How does a small protein grip a surface of methionine, isoleucine and proline, whose side chains offer little hydrogen bonding, while also accommodating the charged lysines beside them? That is the problem posed by this largely helical site on thioredoxin from Wallemia mellicola. All structures and binding effects described here are computed, not measured.

Target sequence: MTEIVHVKDLEQFKTLVGSSKPTIVKAEAEWCGPCKMIAPIVKKLADATPQVQFISFDVDEASDIAEALSIRSMPTFFLYKSGEKIDQFSGATPPQVQAFVKKAAELVQ

Starting minibinder, 77 residues: RSKLSERLKRMFRRFRKEVEELRRRFKDPDMEENMDAFYYIMDYFEENDEDDEEFVDELEEAVEENMTEFLRRLRAR

Modelled complex:
């Protein structure tokens, strides 16, 4: 079972980030080398952190989501809970991803 | 097991030589983002031993594919 849900439409995105479960969102693209290089690290963190929901979307495939989130660089990670954006950062930086996952896990009751 | 970590380190050393040569010659925002991502990932694993073969396989594949394509595009310019 995949730990990272790939989202293609804005309504599905809104439903998923509306969850009370903290959600990490990764914006990516097929042409983004940094997105691809960080992906195994994100997968390992997702496998280790089942209390946090992980979703991703491709900015070319889901341009409505990309426009709604004003994506300017990739990868960009967002942290959501109950429909509210709590934080975001951009860049393929393993320590920052680890810190983001820790922050998300701390939001779990 | 240090063998998996040595595989990763050999891959990083190989790409590092090529990246550093090109970085001295070119300053390009797109190049910098790819190189920064490579350096961040390399630095992380210089300090951390890995013994999860599946993870190492996946990481090697991701880095090999993307850095090879990145360098190919730069050299064609």
């Amino acid at each position: 079972m995949t730990e990272i849900v790939h989202v293609k439409d804005l309504e599905q995105f809104k439903t998923l980030v509306g969850s009370s479960k903290p959600t990490i969102v990764k914006a990516e693209a097929e042409w983004c080398g940094p997105c691809k290089m960080i992906a195994p690290i994100v997968k390992k963190l997702a496998d280790a952190t089942p209390q946090v929901q992980f979703i991703s979307f491709d900015v070319d495939e889901a341009s409505d989501i990309a426009e709604a989130l004003s994506i300017r660089s990739m990868p960009t990670f967002f942290l959501y809970k109950s429909g509210e954006k709590i934080d975001q950062f951009s860049g393929a930086t393993p320590p920052q991803v680890q810190a983001f996952v820790k922050k998300a896990a701390e939001l779990v009751q | 097991r240090s063998k998996l970590s040595e595989r990763l380190k050999r891959m990083f050393r190989r790409f590092r030589k090529e990246v550093e040569e090109l970085r001295r010659r070119f300053k390009d925002p797109d190049m910098e983002e790819n190189m920064d991502a490579f350096y961040y990932i390399m630095d992380y694993f210089e300090e951390n031993d890995e013994d999860d073969e599946e993870f190492v396989d996946e990481l090697e594949e991701a880095v090999e594919e993307n850095m090879t394509e990145f360098l190919r595009r730069l050299r064609a310019r």

The binder meets the site with its second and third helices. Its I41 rests against target M37, I38, I41 and P94, while its loop residue E50 forms a salt bridge with target K44. Residues belong to the binder unless marked as the target's. Each trial changes the parent sequence, meaning the best design so far, and is compared with it.

## Trial 1

Does F38A/Y40I/Y44D/N66L weaken or strengthen binding?

Prediction: It weakens binding greatly. No reliable complex emerges. In the parent sequence, Y44 on helix 2 lies against target P94 and hydrogen-bonds to target Q98. A short, charged aspartate may replace it poorly, though the other changes could also contribute.

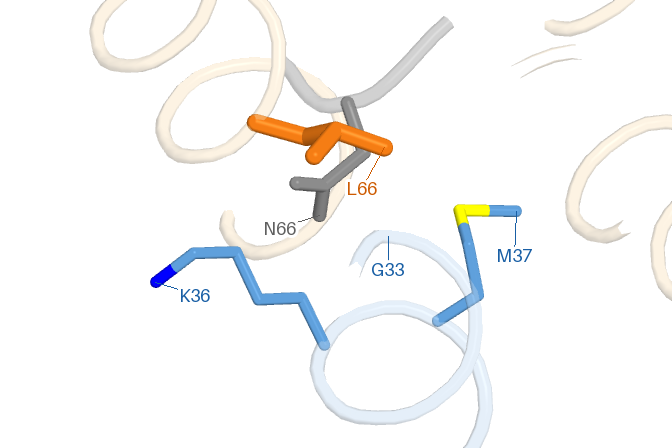
N66L beside target G33, K36 and M37, with the old side chain gray, the new one orange and target residues blue. Dashes in these pictures mark polar contacts in a single prediction; a bond that most other predictions lack is treated as absent in the text.

## Trial 2

Would E33K/I41L/F55I/A62I raise or lower binding?

Prediction: Lower it sharply, most likely. The binder's placement becomes uncertain. I41, F55 and A62 all meet nonpolar target residues, and their replacements stay nonpolar, so shape may matter here. The charge reversal at position 33 clouds that inference.

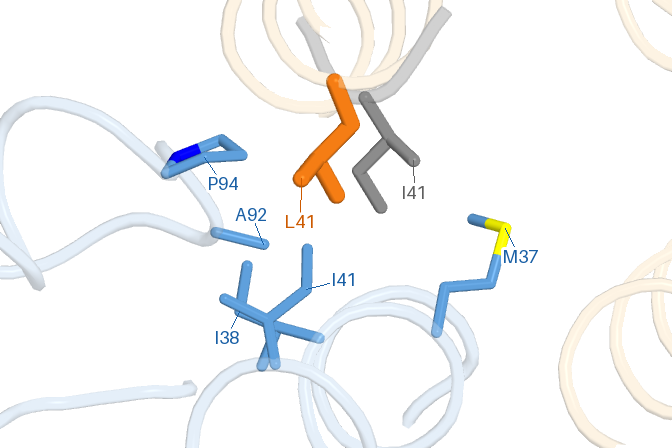
I41L laid onto the parent's pose, near target M37, I38, I41 and P94.

## Trial 3

Would dropping F38I/Y44I mean missing a better binder?

Prediction: No, binding declines steeply. On helix 2, F38 only grazes target M37, whereas Y44 contacts target P94 and Q98. Isoleucine offers neither a ring nor a side-chain hydrogen bond, which may explain why no convincing bound arrangement appears.

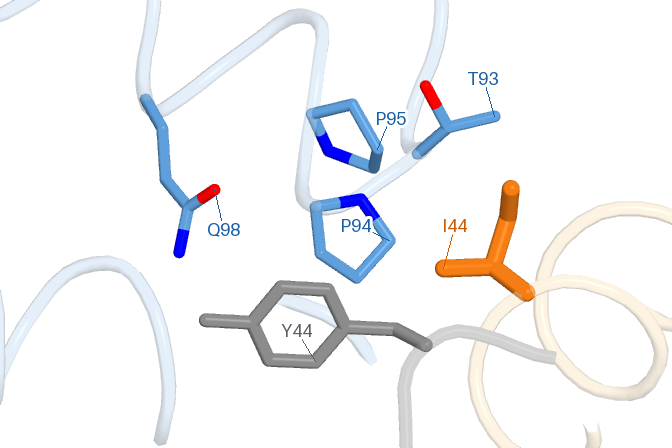
Y44I with target T93, P94, P95 and Q98.

## Trial 4

Would you expect Y40V/I41V/E58W/A62V to help the binder engage?

Prediction: No, it should hinder engagement severely. Docking is unresolved. Valine shortens I41 within its hydrophobic cluster, and tryptophan cannot keep E58's salt bridge from helix 3 to target K43, but neither effect is isolated.

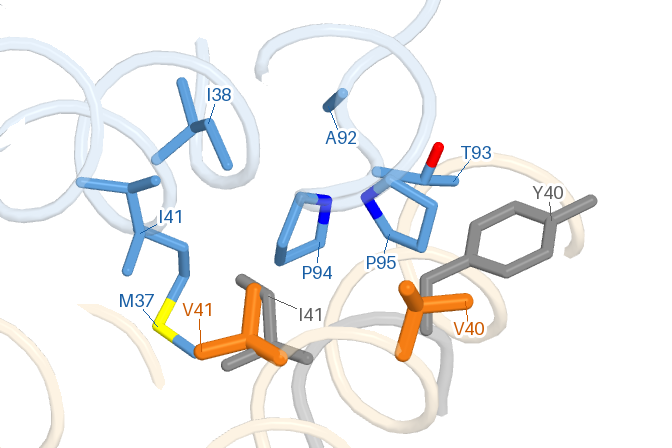
I41V and Y40V with target M37, I38, I41, T93 and P94.

## Trial 5

Is Y44W/N66Q worse at binding than the parent sequence?

Prediction: No, it is better. W44 keeps the contact with target P94 and the hydrogen bond to target Q98, and also reaches target I41, which binder F45 stops touching. On helix 3, Q66 retains target K36 and M37 and adds target G33. Both replacements extend reach while preserving hydrogen-bonding ability, so either may help. Both enter the parent sequence.

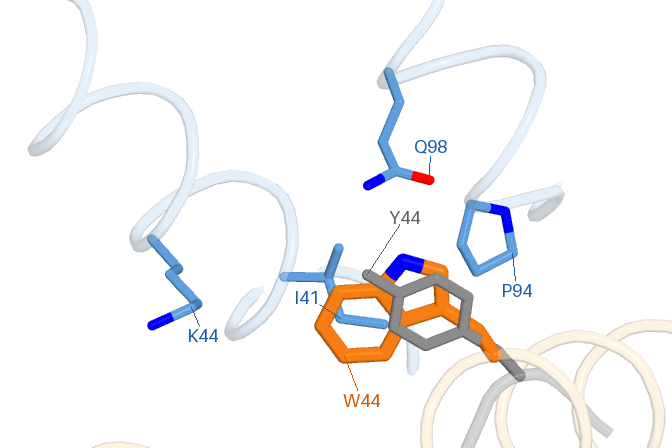
Y44W with target I41, K44, P94 and Q98.

## Trial 6

Does E33M/F38Y/W44F/E58G weaken or strengthen binding?

Prediction: It weakens binding markedly. With no dependable pose, chemistry supplies the only clues: phenylalanine lacks tryptophan's hydrogen-bond donor for target Q98, while glycine removes the charge paired with target K43 and may loosen helix 3.

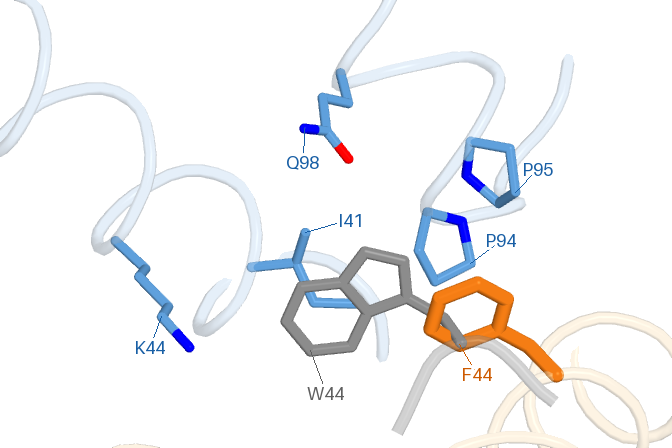
W44F with target I41, P94, P95 and Q98.

## Trial 7

Would Y40A/E58D raise or lower binding?

Prediction: Neither; binding likely stays about the same. Y40 on helix 2 leans on target T93, whereas A40 merely brushes target A92, T93 and P94. The shorter D58 still meets target P40 and pairs with target K43. The ring at position 40 seems dispensable, but the parent sequence stays as it is.

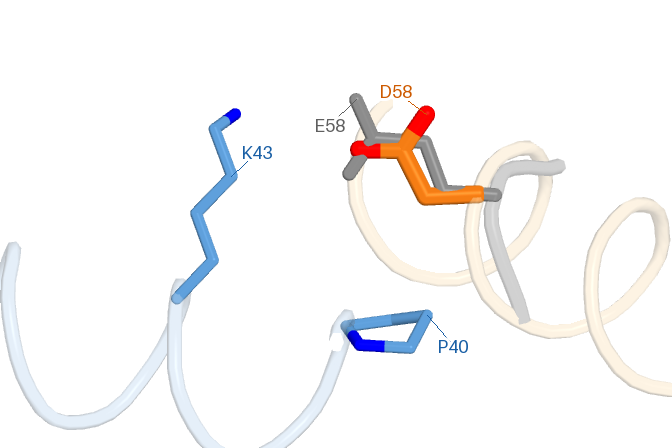
E58D with target P40 and K43.

## Trial 8

Would leaving out E50R/A62G mean missing a better binder?

Prediction: No, binding falls substantially. The binder has no clear placement. Arginine puts a positive charge where E50 pairs with target K44, suggesting repulsion. Glycine also removes the methyl group that helix 3 sets against target P40.

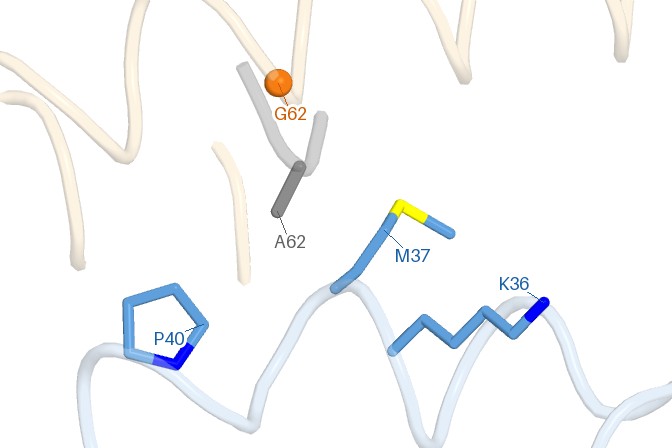
A62G laid onto the parent's pose, near target K36, M37 and P40.

## Trial 9

Should I41K/E50D/E58P/L59Y help the binder engage?

Prediction: No, it should hinder engagement badly. No trustworthy complex results. Plausible causes include lysine's charge in the hydrophobic cluster, proline disrupting helix 3, and tyrosine crowding the spot where L59 meets target P40 and I41.

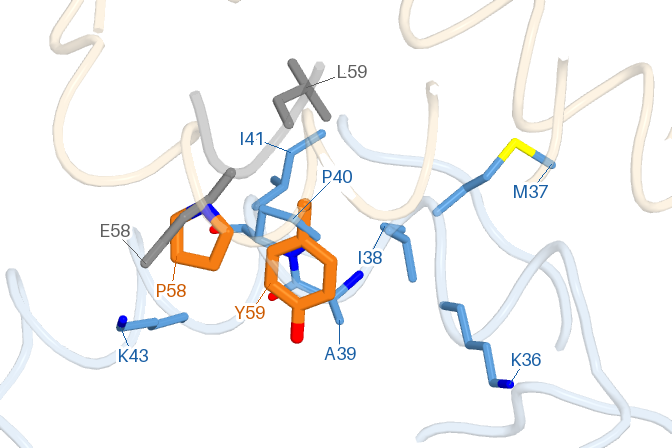
L59Y and E58P laid onto the parent's pose, near target M37, P40, I41 and K43.

## Trial 10

Is E33Q/Y40W/F55Y/V63I worse at binding than the parent sequence?

Prediction: Yes, much worse. Yet Q33 remains peripheral, W40 adds target P95, and Y55 on helix 3 keeps target P40, I41 and K44. I63 only skims target M37, where valine sits snugly, but these contacts do not readily explain so large a loss.

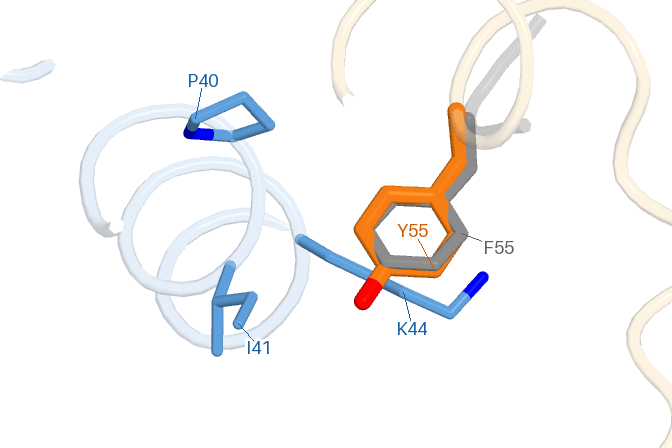
F55Y with target P40, I41 and K44.

## Trial 11

Does E33Y/F55N weaken or strengthen binding?

Prediction: It weakens binding greatly. The bound geometry is uncertain. E33 on helix 2 scarcely reaches target P34, while F55 covers target P40, I41 and K44, so trading that ring for a small polar amide seems the likelier cause.

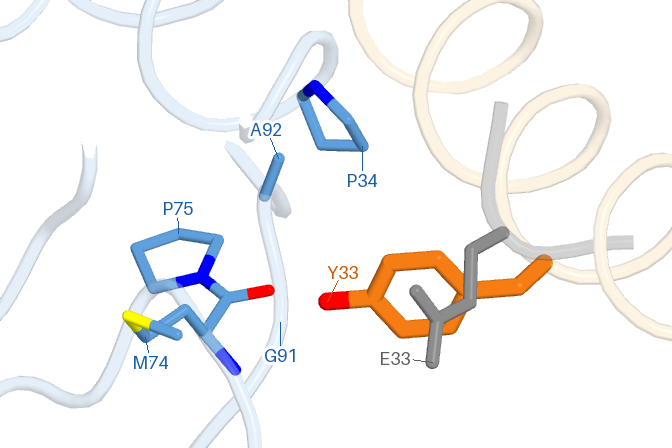
E33Y laid onto the parent's pose, near target P34, M74, P75 and A92.

## Trial 12

Would L4M/Y40A/E58D/L74V raise or lower binding?

Prediction: Raise it, most likely. A40 again makes only light contact, and D58 keeps target P40 but loses the salt bridge to target K43. Since Y40A/E58D alone is neutral, adding L4M/L74V appears to make the difference. Those positions, on helices 1 and 3, have no stable target contact before or after, so the interface leaves the gain unexplained. All four changes join the parent sequence.

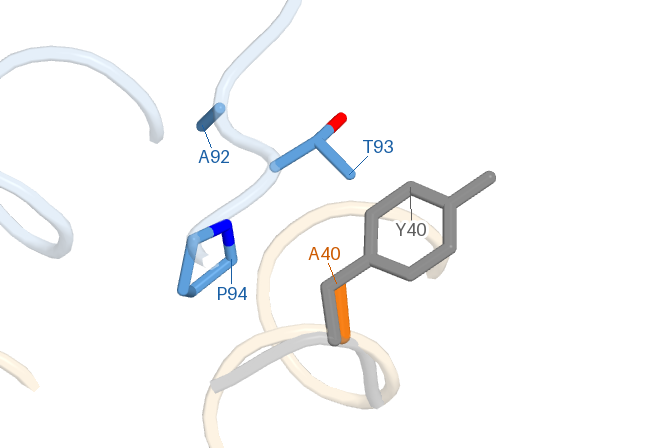
Y40A with target A92, T93 and P94.

## Trial 13

Would dropping N34Q/A40K/F55E/L59M mean missing a better binder?

Prediction: No, binding declines sharply. The binder shifts: position 34 moves from target P34 to W31, E55 hydrogen-bonds to target Q98, and M59 meets target I38, I41 and P94, all of which binder I41 loses. A charge at position 55 may fit poorly over target P40 and I41, encouraging the rearrangement.

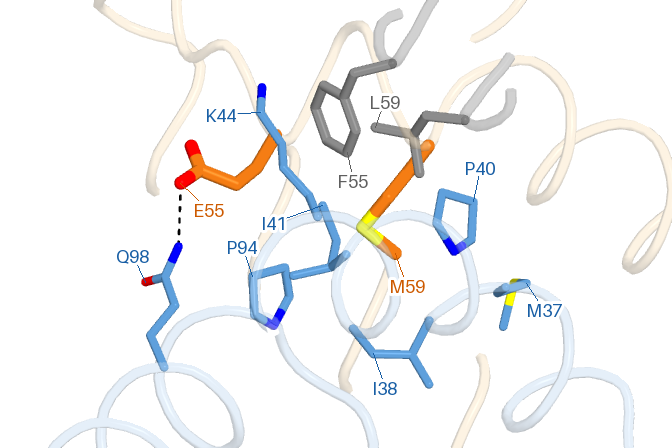
L59M and F55E with target M37, I38, P40, I41, P94 and Q98.

## Trial 14

Would you expect E18D/E33A to help the binder engage?

Prediction: No, engagement seems unaffected. Position 18 on helix 1 makes no lasting target contact, and position 33 just grazes target P34 with either side chain. Neither change is carried forward.

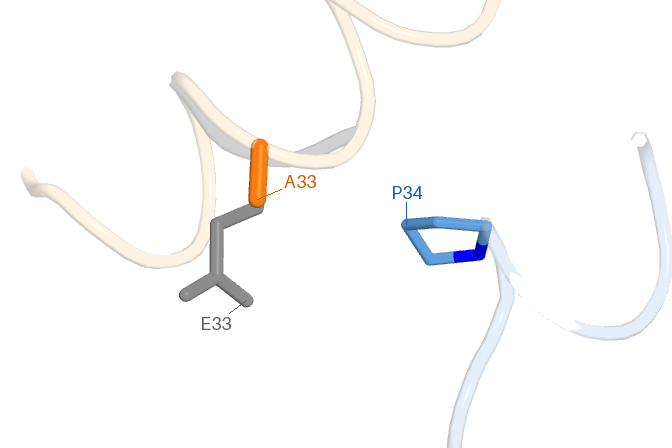
E33A with target P34.

## Trial 15

Is E54M/F55Y/D58E/L59I worse at binding than the parent sequence?

Prediction: Yes, far worse. Y55 gains a hydrogen bond to target D47 but leaves target P40 and I41, and I59 also loses target I41. M54 reaches target M1, and E58 restores the salt bridge to target K43. These additions apparently cannot repay the lost hydrophobic packing.

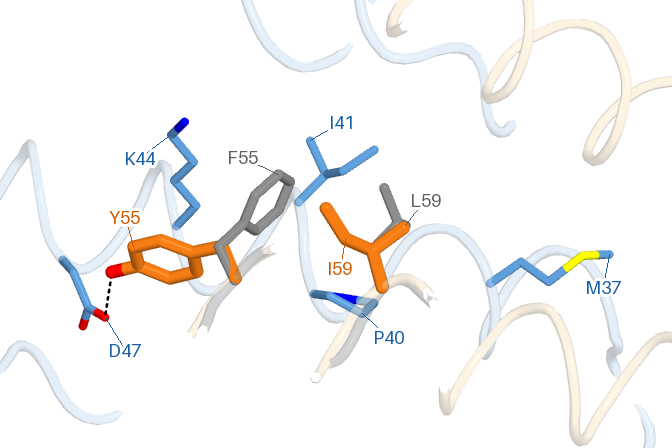
F55Y and L59I with target P40, I41, K44 and D47.

## Trial 16

Does E33I/F38L/E54A/F55Y weaken or strengthen binding?

Prediction: It weakens binding severely. No reliable pose appears. Of the replaced residues, only F55 has substantial target contact. Tyrosine's hydroxyl may suit that spot poorly, although F55Y is never tested alone.

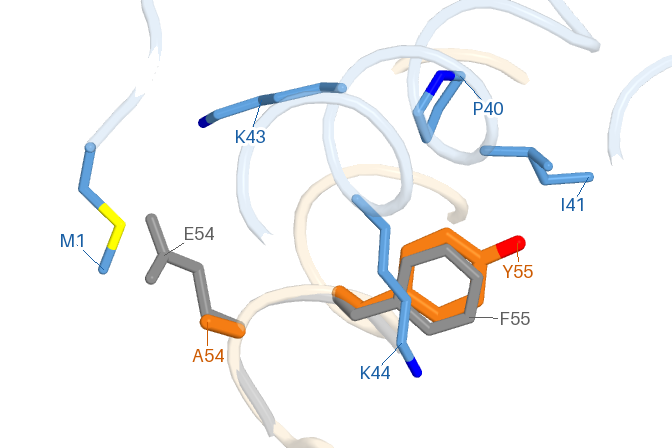
F55Y and E54A with target M1, P40, I41 and K44.

## Trial 17

Would I41R/E50Q/D58G/L59D raise or lower binding?

Prediction: Lower it greatly, most likely. The complex is unresolved. Charges replace two hydrophobic residues touching target I41, and burying them is probably costly. Neutral Q50 also cannot form the salt bridge to target K44.

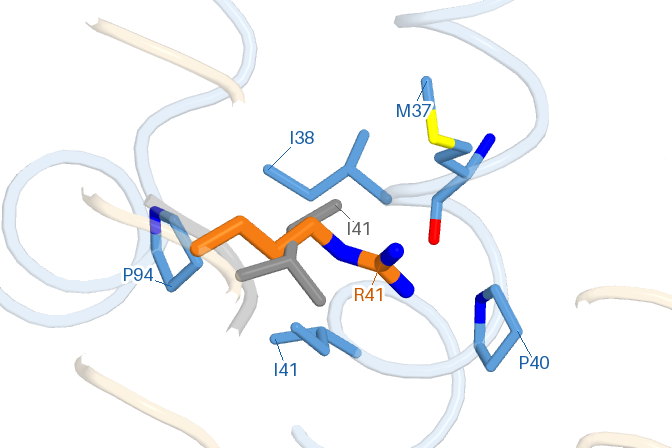
I41R laid onto the parent's pose, near target M37, I38, I41 and P94.

## What the predictions favor

The best design comes from trial 12. It carries L4M/Y40A/Y44W/E58D/N66Q/L74V, has a confidently modelled interface, and is predicted to bind far better than the start.

Final sequence: RSKMSERLKRMFRRFRKEVEELRRRFKDPDMEENMDAFYAIMDWFEENDEDDEEFVDDLEEAVEEQMTEFLRRVRAR

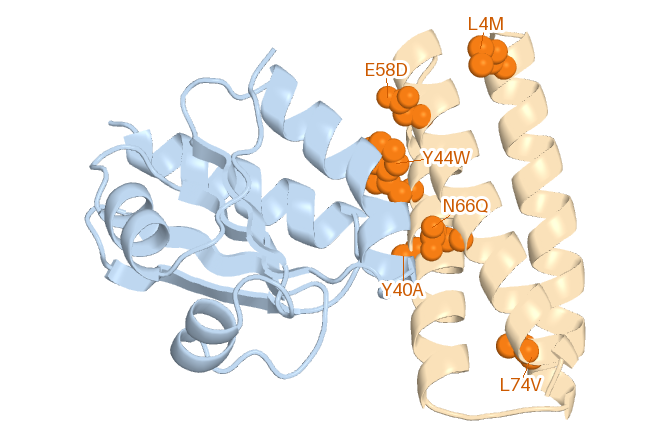
The final complex, with the target pale blue, the binder pale orange and side chains that differ from the start as orange spheres.

The predictions favor a closely fitted hydrophobic center: binder I41 against target M37, I38, I41 and P94, binder F55 and L59 over target P40 and I41, and binder V63 and M67 on target M37. Small alanines at 37 and 62 meet target P34 and P40.

Around that center, they favor tryptophan at 44 for packing and a hydrogen bond to target Q98, together with glutamine at 66, and an acidic residue at 50 facing target K44. Positions 33 and 40 tolerate alanine, and 58 tolerates aspartate.

Because every trial combines changes, the cautions are inferences: avoid charge at 41, 55 and 59, tyrosine at 55, positive charge at 50, and glycine or proline along helix 3's contact face. Even conservative hydrophobic swaps in the center accompany large predicted losses, so preserve shape as well as chemistry.